# Mutations in a minibinder against ribosome-binding factor A

The target was ribosome-binding factor A from Bacillota.

Target sequence: MKKNSIKNERINAEVQRALSRIIREEVKDPRIPVMVSVTQCKVAPDLKTCKAYISILGDETARTECHAALKSAAGFIRHGLAGSLNMRITPEITFIMDDSIQYGVEMSQKIDEVMARQNAESAAAGEGTDEQTDAEETGCAE

Starting binder sequence: GFEMKFFLFMQKFHKLMMKVMRKLKEAKKKSKKKRKKILRRLRRRLANFRKDYEEMAEEVKEEGGPQREVNMEETDRFLSYLERQVQ

This is the structural model for those sequences.
């Protein structure tokens, strides 16, 4: 692996760590949910720009509002980065909403709903089956 | 490979987070007796995931690289938060 590749990965991780903290702890915008994650950072080789991939739990409206909040706070976030990083240049951050994890979660939940419906159709009628299904999640790792 | 395994781990964590947060919100509306039962079940779920976390943390050290280590640090922080909420 090239030395520049290793240095770039360390830089990406340091920016990722700083962004994660700043977004969670210092950006005080209610449109940013508690469950915000910086999943990956890609800092350009010239260190002038960075793509930051953001994942949240929520629907399309929540993602759009979070994105707007991050864009409006971009200057504040970059200022926080400058104080947190030992870099000569603080990159400008482009926030990219990454919904790949959420998509996988939604597909998993749809599969669980199908399984629950099939079980309910096989079992005796009873309104308590929904809570019993939730209660048996310790055995539901499939 | 490792990246698929890590992705599935993160999906499992997000699914757990959604369930715990939903159940905590519902528990606030329940009697003390019912809430205590819900919290006990959530504690068990989180303990089981903590084991999954520890296994993935070792794999990340071996195969993941520095950004995946940051992902695990943040996962631990939030998992610890959830563990405190179900006490």
């Amino acid at each position: 692996m090239k030395k520049n590749s290793i240095k770039n990965e360390r830089i990406n991780a340091e920016v990722q760590r700083a962004l994660s903290r700043i977004i969670r702890e210092e950006v005080k915008d209610p449109r940013i949910p508690v469950m915000v994650s910086v999943t990956q950072c890609k800092v350009a080789p010239d260190l002038k720009t960075c793509k930051a991939y953001i994942s949240i739990l929520g629907d399309e409206t929540a993602r759009t509002e979070c994105h707007a909040a991050l864009k409006s706070a971009a200057g504040f976030i970059r200022h926080g980065l400058a104080g947190s990083l030992n870099m000569r240049i603080t990159p400008e951050i482009t926030f990219i909403m990454d919904d790949s994890i959420q998509y996988g979660v939604e597909m998993s939940q749809k599969i669980d709903e199908v399984m629950a419906r099939q079980n309910a159709e096989s079992a005796a009628a009873g309104e308590g089956t929904d809570e019993q299904t939730d209660a048996e999640e310790t055995g539901c790792a499939e | 490979g490792f990246e698929m395994k890590f992705f599935l781990f993160m999906q499992k964590f997000h699914k757990l987070m959604m369930k715990v947060m939903r159940k905590l919100k519902e528990a606030k509306k329940k009697s003390k007796k019912k809430r205590k039962k819900i919290l006990r079940r959530l504690r068990r779920r989180l303990a089981n995931f903590r084991k999954d976390y520890e296994e993935m943390a070792e794999e990340v050290k071996e195969e993941g690289g520095p950004q995946r280590e940051v992902n695990m640090e943040e996962t631990d922080r939030f998992l610890s938060y959830l563990e405190r909420q179900v006490q």

All structures and outcomes described here were computed, not measured, with each design judged at its predicted interface.

## Binder helices 1 and 3

Trial 1, M10W/N71F, was predicted to be strongly deleterious relative to the starting design. Binder Met10, in helix 1, had only grazed target Ile101, while Asn71, in helix 3, had hydrogen-bonded to the backbone of target Thr39. The mutant could not be placed reliably on the target. Phenylalanine cannot make that hydrogen bond, and either large ring may have been hard to accommodate.

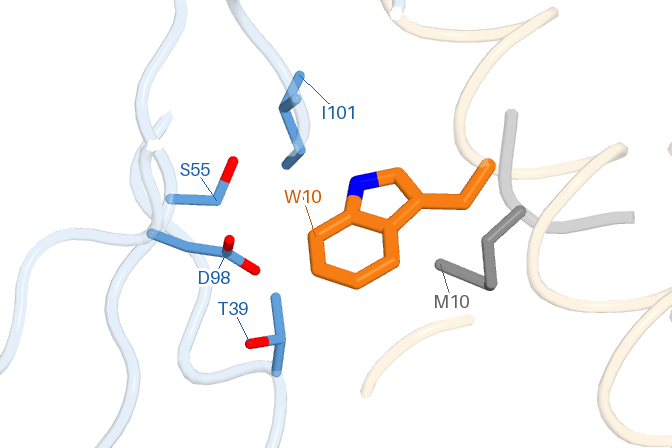
Close-up of M10W with target Thr39, Ser55, Asp98 and Ile101, showing the old side chain in gray, the new one in orange and target residues in blue. These views use one predicted model apiece and draw its polar contacts as dashes; the description keeps to bonds found in a majority of the models.

In trial 2, K15S/P66H, predicted affinity was much lower. Binder Lys15 had lain against target Val105, hydrogen-bonded to Ser108 and formed a salt bridge with Asp112. The short, uncharged serine kept none of this, and binder Lys19 also lost its salt bridge to target Asp134. His66 retained the proline's contacts with target Glu9 and Ala13 and added Arg10, so the lysine seemed the likelier source of the loss.

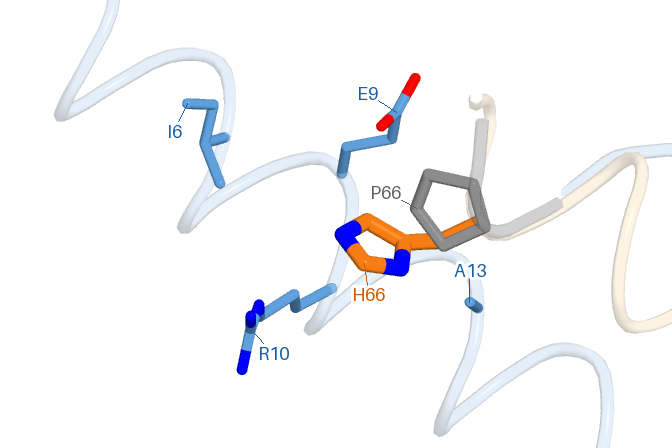
Close-up of P66H with target Ile6, Glu9, Arg10 and Ala13.

## Helix 2 and the face of helix 3

Trial 3, R44M/R68E, was computed to be highly unfavorable. Binder Arg44, in helix 2, and Arg68, in helix 3, had merely brushed target Thr138 and Thr39, respectively, and neither replacement made a lasting contact. The binder shifted, pulling its Phe7 away from target Ser100 and Ile101. Such faint original contacts did not explain so large an effect.

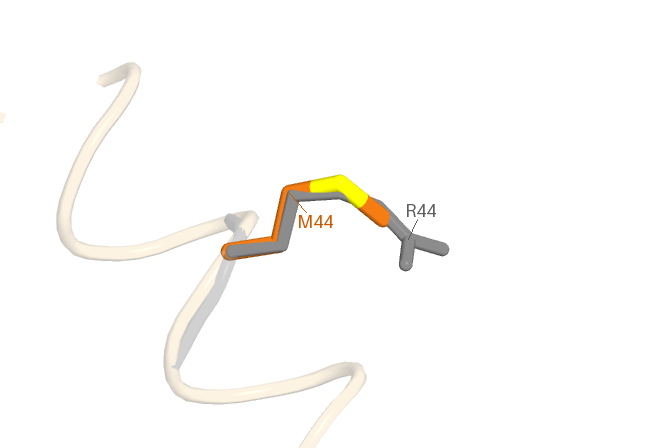
Close-up of R44M, with the old binder laid onto the new pose and no target residue near enough to be drawn.

Trial 4, R41V/R44Y, was predicted to be neutral, and the starting design was retained. Binder position 41 stayed clear of the target with either side chain, and Tyr44 gave up only the marginal contact with target Thr138. Arginine thus appeared dispensable at both positions, which hinted that R68E had mattered more in trial 3, although it was never tested alone.

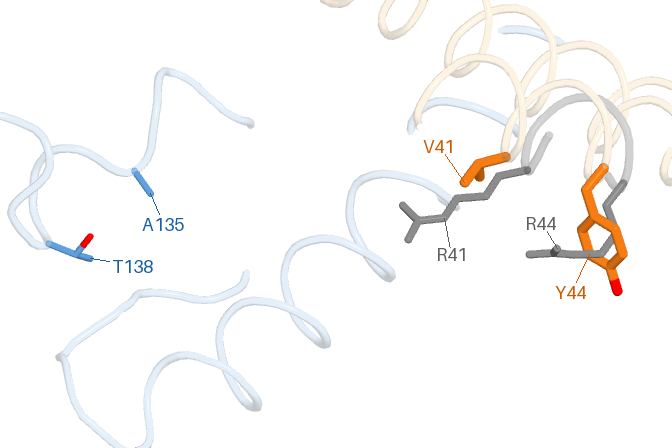
Close-up of R41V/R44Y with target Ala135 and Thr138.

The trial 5 mutant, Q67K/N71Q, was predicted to bind much more weakly. Binder Gln67 had nestled against target Asn12, Ala13, Gln16 and Gln40 and hydrogen-bonded to the backbone of Cys41, whereas lysine only skimmed Gln40. Gln71, a methylene longer than asparagine, lost the bond to the target Thr39 backbone, and the binder moved. This target strand probably required amides of the proper reach.

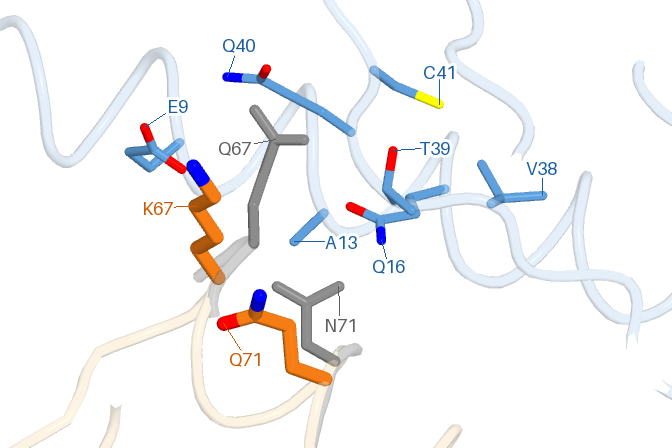
Close-up of Q67K/N71Q with target Glu9, Ala13, Gln16, Val38, Thr39, Gln40 and Cys41.

R41H/F78P, in trial 6, was predicted to be severely deleterious. Binder position 41 again made no persistent contact. Phe78, in helix 3, had rested on target Val34 and Met35, but proline engaged neither, and the binder adopted a different pose. Proline removes the hydrophobic ring and tends to break helices, making it the more plausible cause.

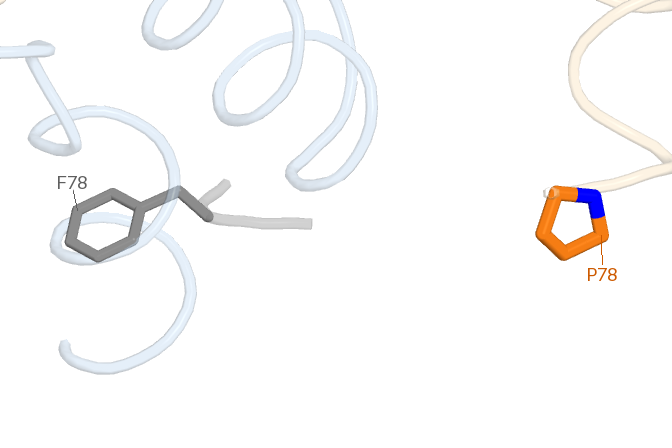
Close-up of F78P, with the old binder laid onto the new pose and no target residue within drawing range.

Predicted affinity was lower for M18F/F78M in trial 7. Binder Met18 had contacted target Leu57, but the phenylalanine lay against Gln109 instead. Binder Met78 held target Met35 and let go of Val34. Both mutations preserved hydrophobic character, so side-chain shape probably mattered along this nonpolar patch.

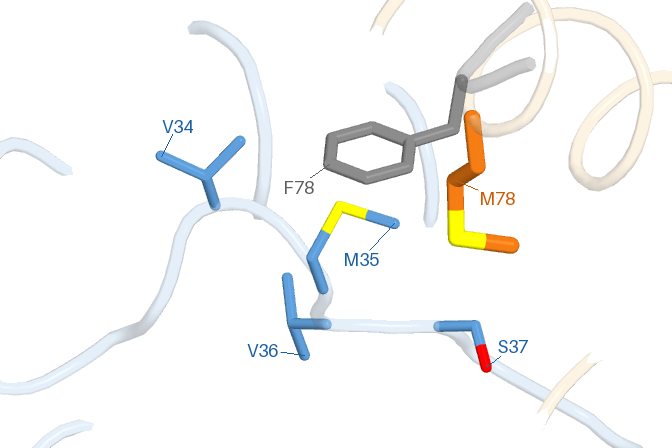
Close-up of F78M with target Val34, Met35, Val36 and Ser37.

## Around target Arg24, Ile101 and the C-terminal tail

Trial 8, M10Q/R77Y, was predicted to be beneficial and became the best design so far. Binder Arg77 had placed a positive charge close to target Arg24. Tyrosine removed that likely repulsion and laid its ring against the arginine. Binder Gln10 made fuller contact with target Ile101 than methionine had, and binder Glu74 gained hydrogen bonds to target Ser20 and Ser37. Both mutations were carried forward, with their separate contributions unresolved.

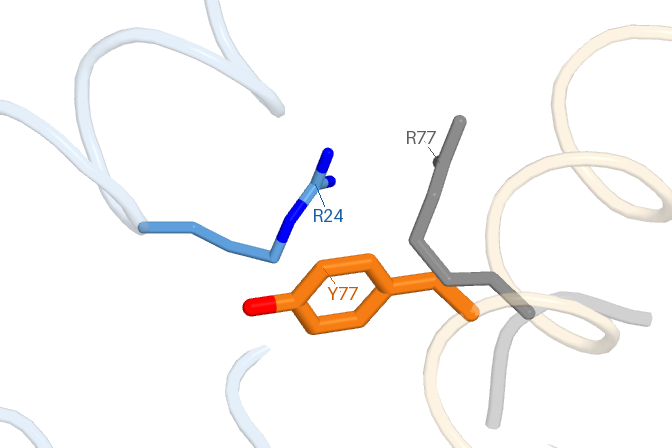
Close-up of R77Y with target Arg24.

In trial 9, K12Y/D52K was computed to be very unfavorable against this new design. Neither binder Lys12 nor Asp52 had held the target, and of the replacements only Tyr12 reached it, grazing Thr138. The binder nevertheless shifted, losing contacts between its Gln67 and target Gln16 and between its Glu74 and target Ser37. Contacts at the mutated positions offered no explanation.

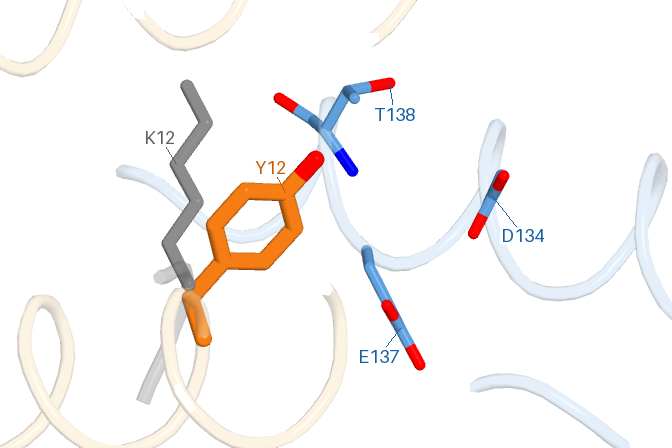
Close-up of K12Y with target Asp134, Glu137 and Thr138.

The trial 10 mutant, A47R/F78Y, was predicted to bind more tightly and took over as the best design so far. Binder Tyr78 preserved the contacts that phenylalanine by then made with target Arg24, Met35 and Val36, and added a hydrogen bond to the Val36 backbone, as its hydroxyl would allow. Binder Asn71 also gained a bond to the target Val38 backbone. Position 47, in helix 2, stayed off the target, so tyrosine was the likelier contributor, though it was not isolated. Both mutations were kept.

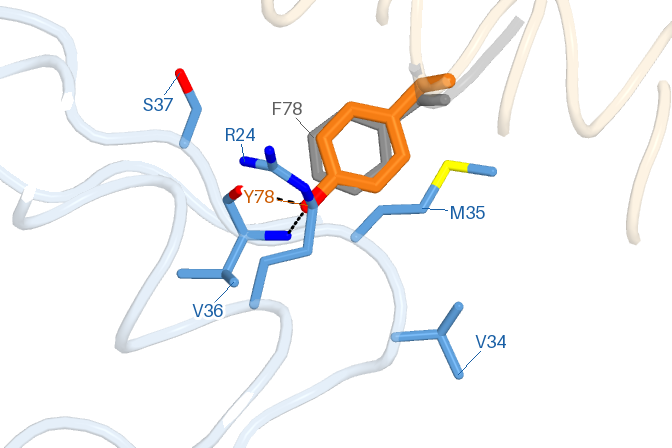
Close-up of F78Y with target Arg24, Val34, Met35, Val36 and Ser37.

Trial 11, Q10L/K15R, was predicted to be deleterious. Binder Leu10 still met target Ile101. Arg15 lay along target Val105 and Ser108 and formed a salt bridge with Asp112, but lacked the lysine's hydrogen bond to Ser108. Binder His14 lost its hold on target Gln102 and Val105, and binder Asn71 its bond to target Val38. These losses may have outweighed the added charge pairing.

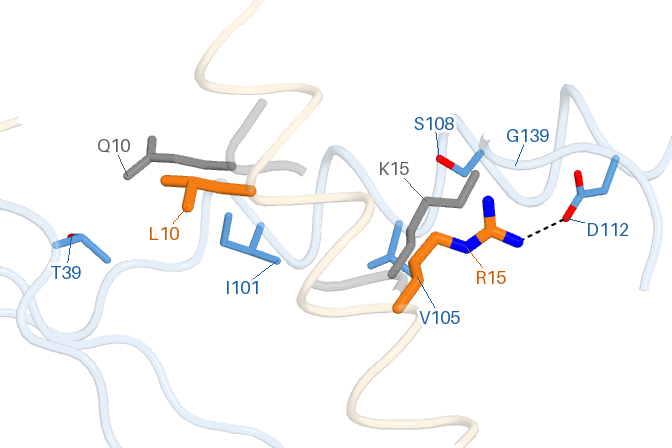
Close-up of Q10L/K15R with target Thr39, Ile101, Val105, Ser108, Asp112 and Gly139.

## The polar contacts of helices 3 and 1

For E74F/Y77N, in trial 12, predicted affinity was far lower. Binder Glu74 had hydrogen-bonded to target Ser20, Ser37 and the Val38 backbone. Phenylalanine lay against target Arg17, Ser20 and Arg24 but could replace none of those bonds. Binder Asn77, much smaller than tyrosine, scarcely reached target Arg24, so both mutations gave up interactions.

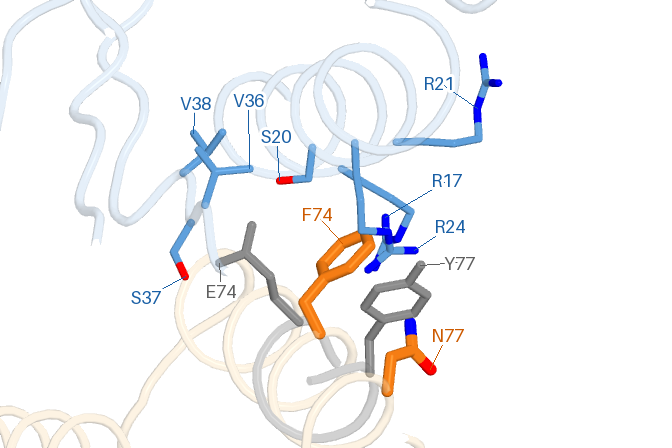
Close-up of E74F/Y77N with target Arg17, Ser20, Arg21, Arg24, Val36, Ser37 and Val38.

Trial 13, E73Y/E74H, was also computed to be strongly unfavorable. Binder Glu73 had formed a salt bridge with target Arg17, whereas tyrosine found no stable partner. Binder His74 touched target Ser20 but, although polar, reproduced none of the glutamate's hydrogen bonds. Carboxylates appeared well matched to this stretch of arginine, serine and backbone donors.

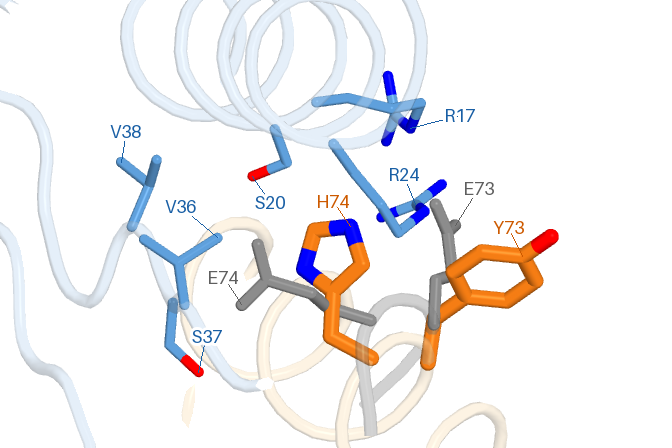
Close-up of E73Y/E74H with target Arg17, Ser20, Arg24, Val36, Ser37 and Val38.

With H14R/E74V, the trial 14 design was predicted to bind far more weakly. Binder His14 had sat among target Leu57, Ile101 and Val105 and hydrogen-bonded to Gln102. Arginine kept Leu57 and bonded to target Ser55 and the Ile56 backbone, but brought its charge near target Arg63. Binder Val74 only brushed target Ser20 and Ser37. The pose shifted, and binder Phe7, Gln10 and Lys15 lost contacts. Every replacement of Glu74 had removed its hydrogen bonds and accompanied a large predicted loss, though always alongside another mutation.

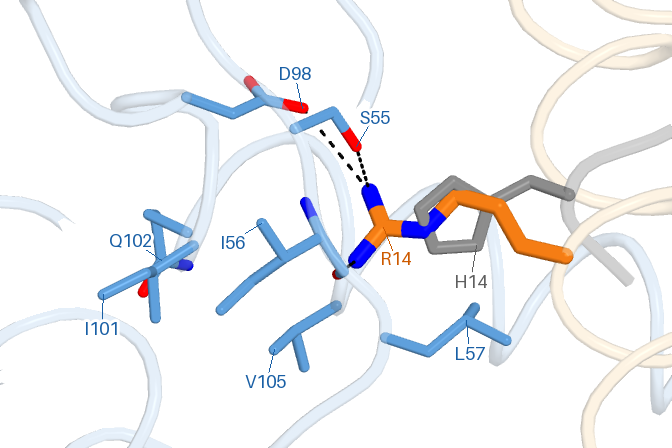
Close-up of H14R with target Ser55, Ile56, Leu57, Asp98, Ile101, Gln102 and Val105.

Trial 15, Q67N/Y77F, was predicted to be highly deleterious. Binder Phe77 still rested against target Arg24. Binder Asn67, however, lost the bond to the target Cys41 backbone and the contact with Asn12, and only skimmed Ala13 and Gln16. The shorter amide probably fell short of its partners, although a role for the missing tyrosine hydroxyl could not be excluded.

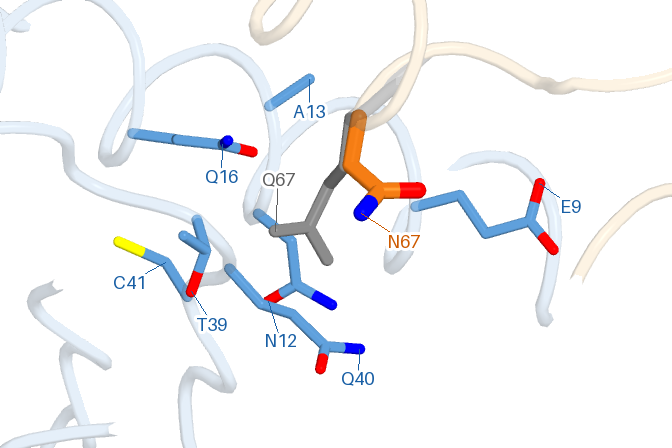
Close-up of Q67N with target Glu9, Asn12, Ala13, Gln16, Thr39, Gln40 and Cys41.

## The patch around target Met35

In trial 16, M17F/Y81K, predicted affinity was higher, and both mutations were kept. Binder Phe17, in helix 1, retained the methionine's contacts with target Met35 and Leu57 and extended to Val34. Binder His14 gained target Met35 while releasing Gln102 and Val105. In helix 3, Lys81 gave up the tyrosine's contact with target Met35. Broader coverage of the hydrophobic patch by Phe17 may have outweighed that loss, but the mutations were not tested separately.

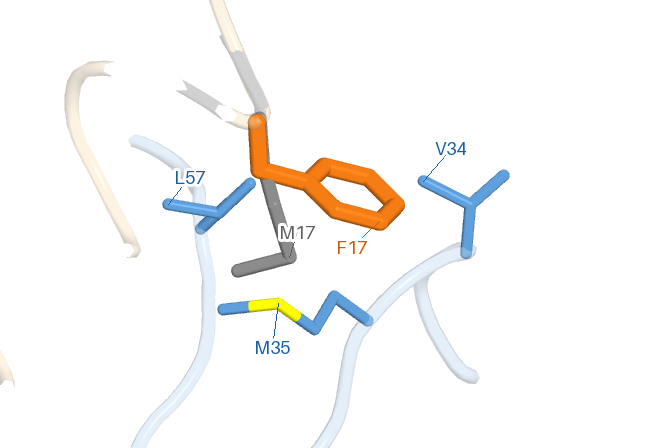
Close-up of M17F with target Val34, Met35 and Leu57.

## The resulting design and the target's preferences

The trial 16 design was the best overall. It carried M10Q/M17F/A47R/R77Y/F78Y/Y81K, had a confidently modelled interface and was predicted to bind much more tightly than the starting design.

Final binder sequence: GFEMKFFLFQQKFHKLFMKVMRKLKEAKKKSKKKRKKILRRLRRRLRNFRKDYEEMAEEVKEEGGPQREVNMEETDYYLSKLERQVQ

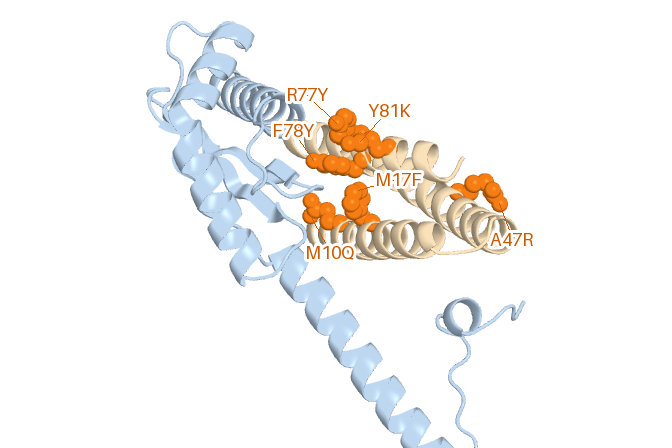
The whole final complex, with the target in pale blue, the binder in pale orange and side chains that differ from the start as orange spheres.

The predictions favored an interface carried by binder helices 1 and 3. In helix 1, Phe13, His14, Phe17 and Met18 together covered the hydrophobic patch of target Val34, Met35 and Leu57. Binder Phe7, Gln10 and Gln11 lay against target Ile101, and Lys15 supplied a long, positive side chain for target Ser108 and Asp112. In helix 2, Arg41 and Arg44 ended up paired with target Glu136, although replacing them had earlier been computed to be neutral.

In helix 3, the predictions favored amides of specific length facing the target backbone: glutamine at 67 for Cys41, and asparagine at 71 for Val38 and Thr39. They favored glutamate at 73 for target Arg17, and at 74 for target Ser20, Ser37 and Val38. Tyrosines suited positions 77 and 78, both lying against target Arg24 and the latter also bonding to the Val36 backbone.

Because mutations came in pairs, these residue-level preferences remained inferences. On that basis, the predictions argued against positive charge near target Arg24 or Arg63, proline at binder position 78, serine at 15, resized amides at 67 and 71, and loss of the carboxylates at 73 and 74. They also cautioned against assuming that positions with little target contact could be mutated freely.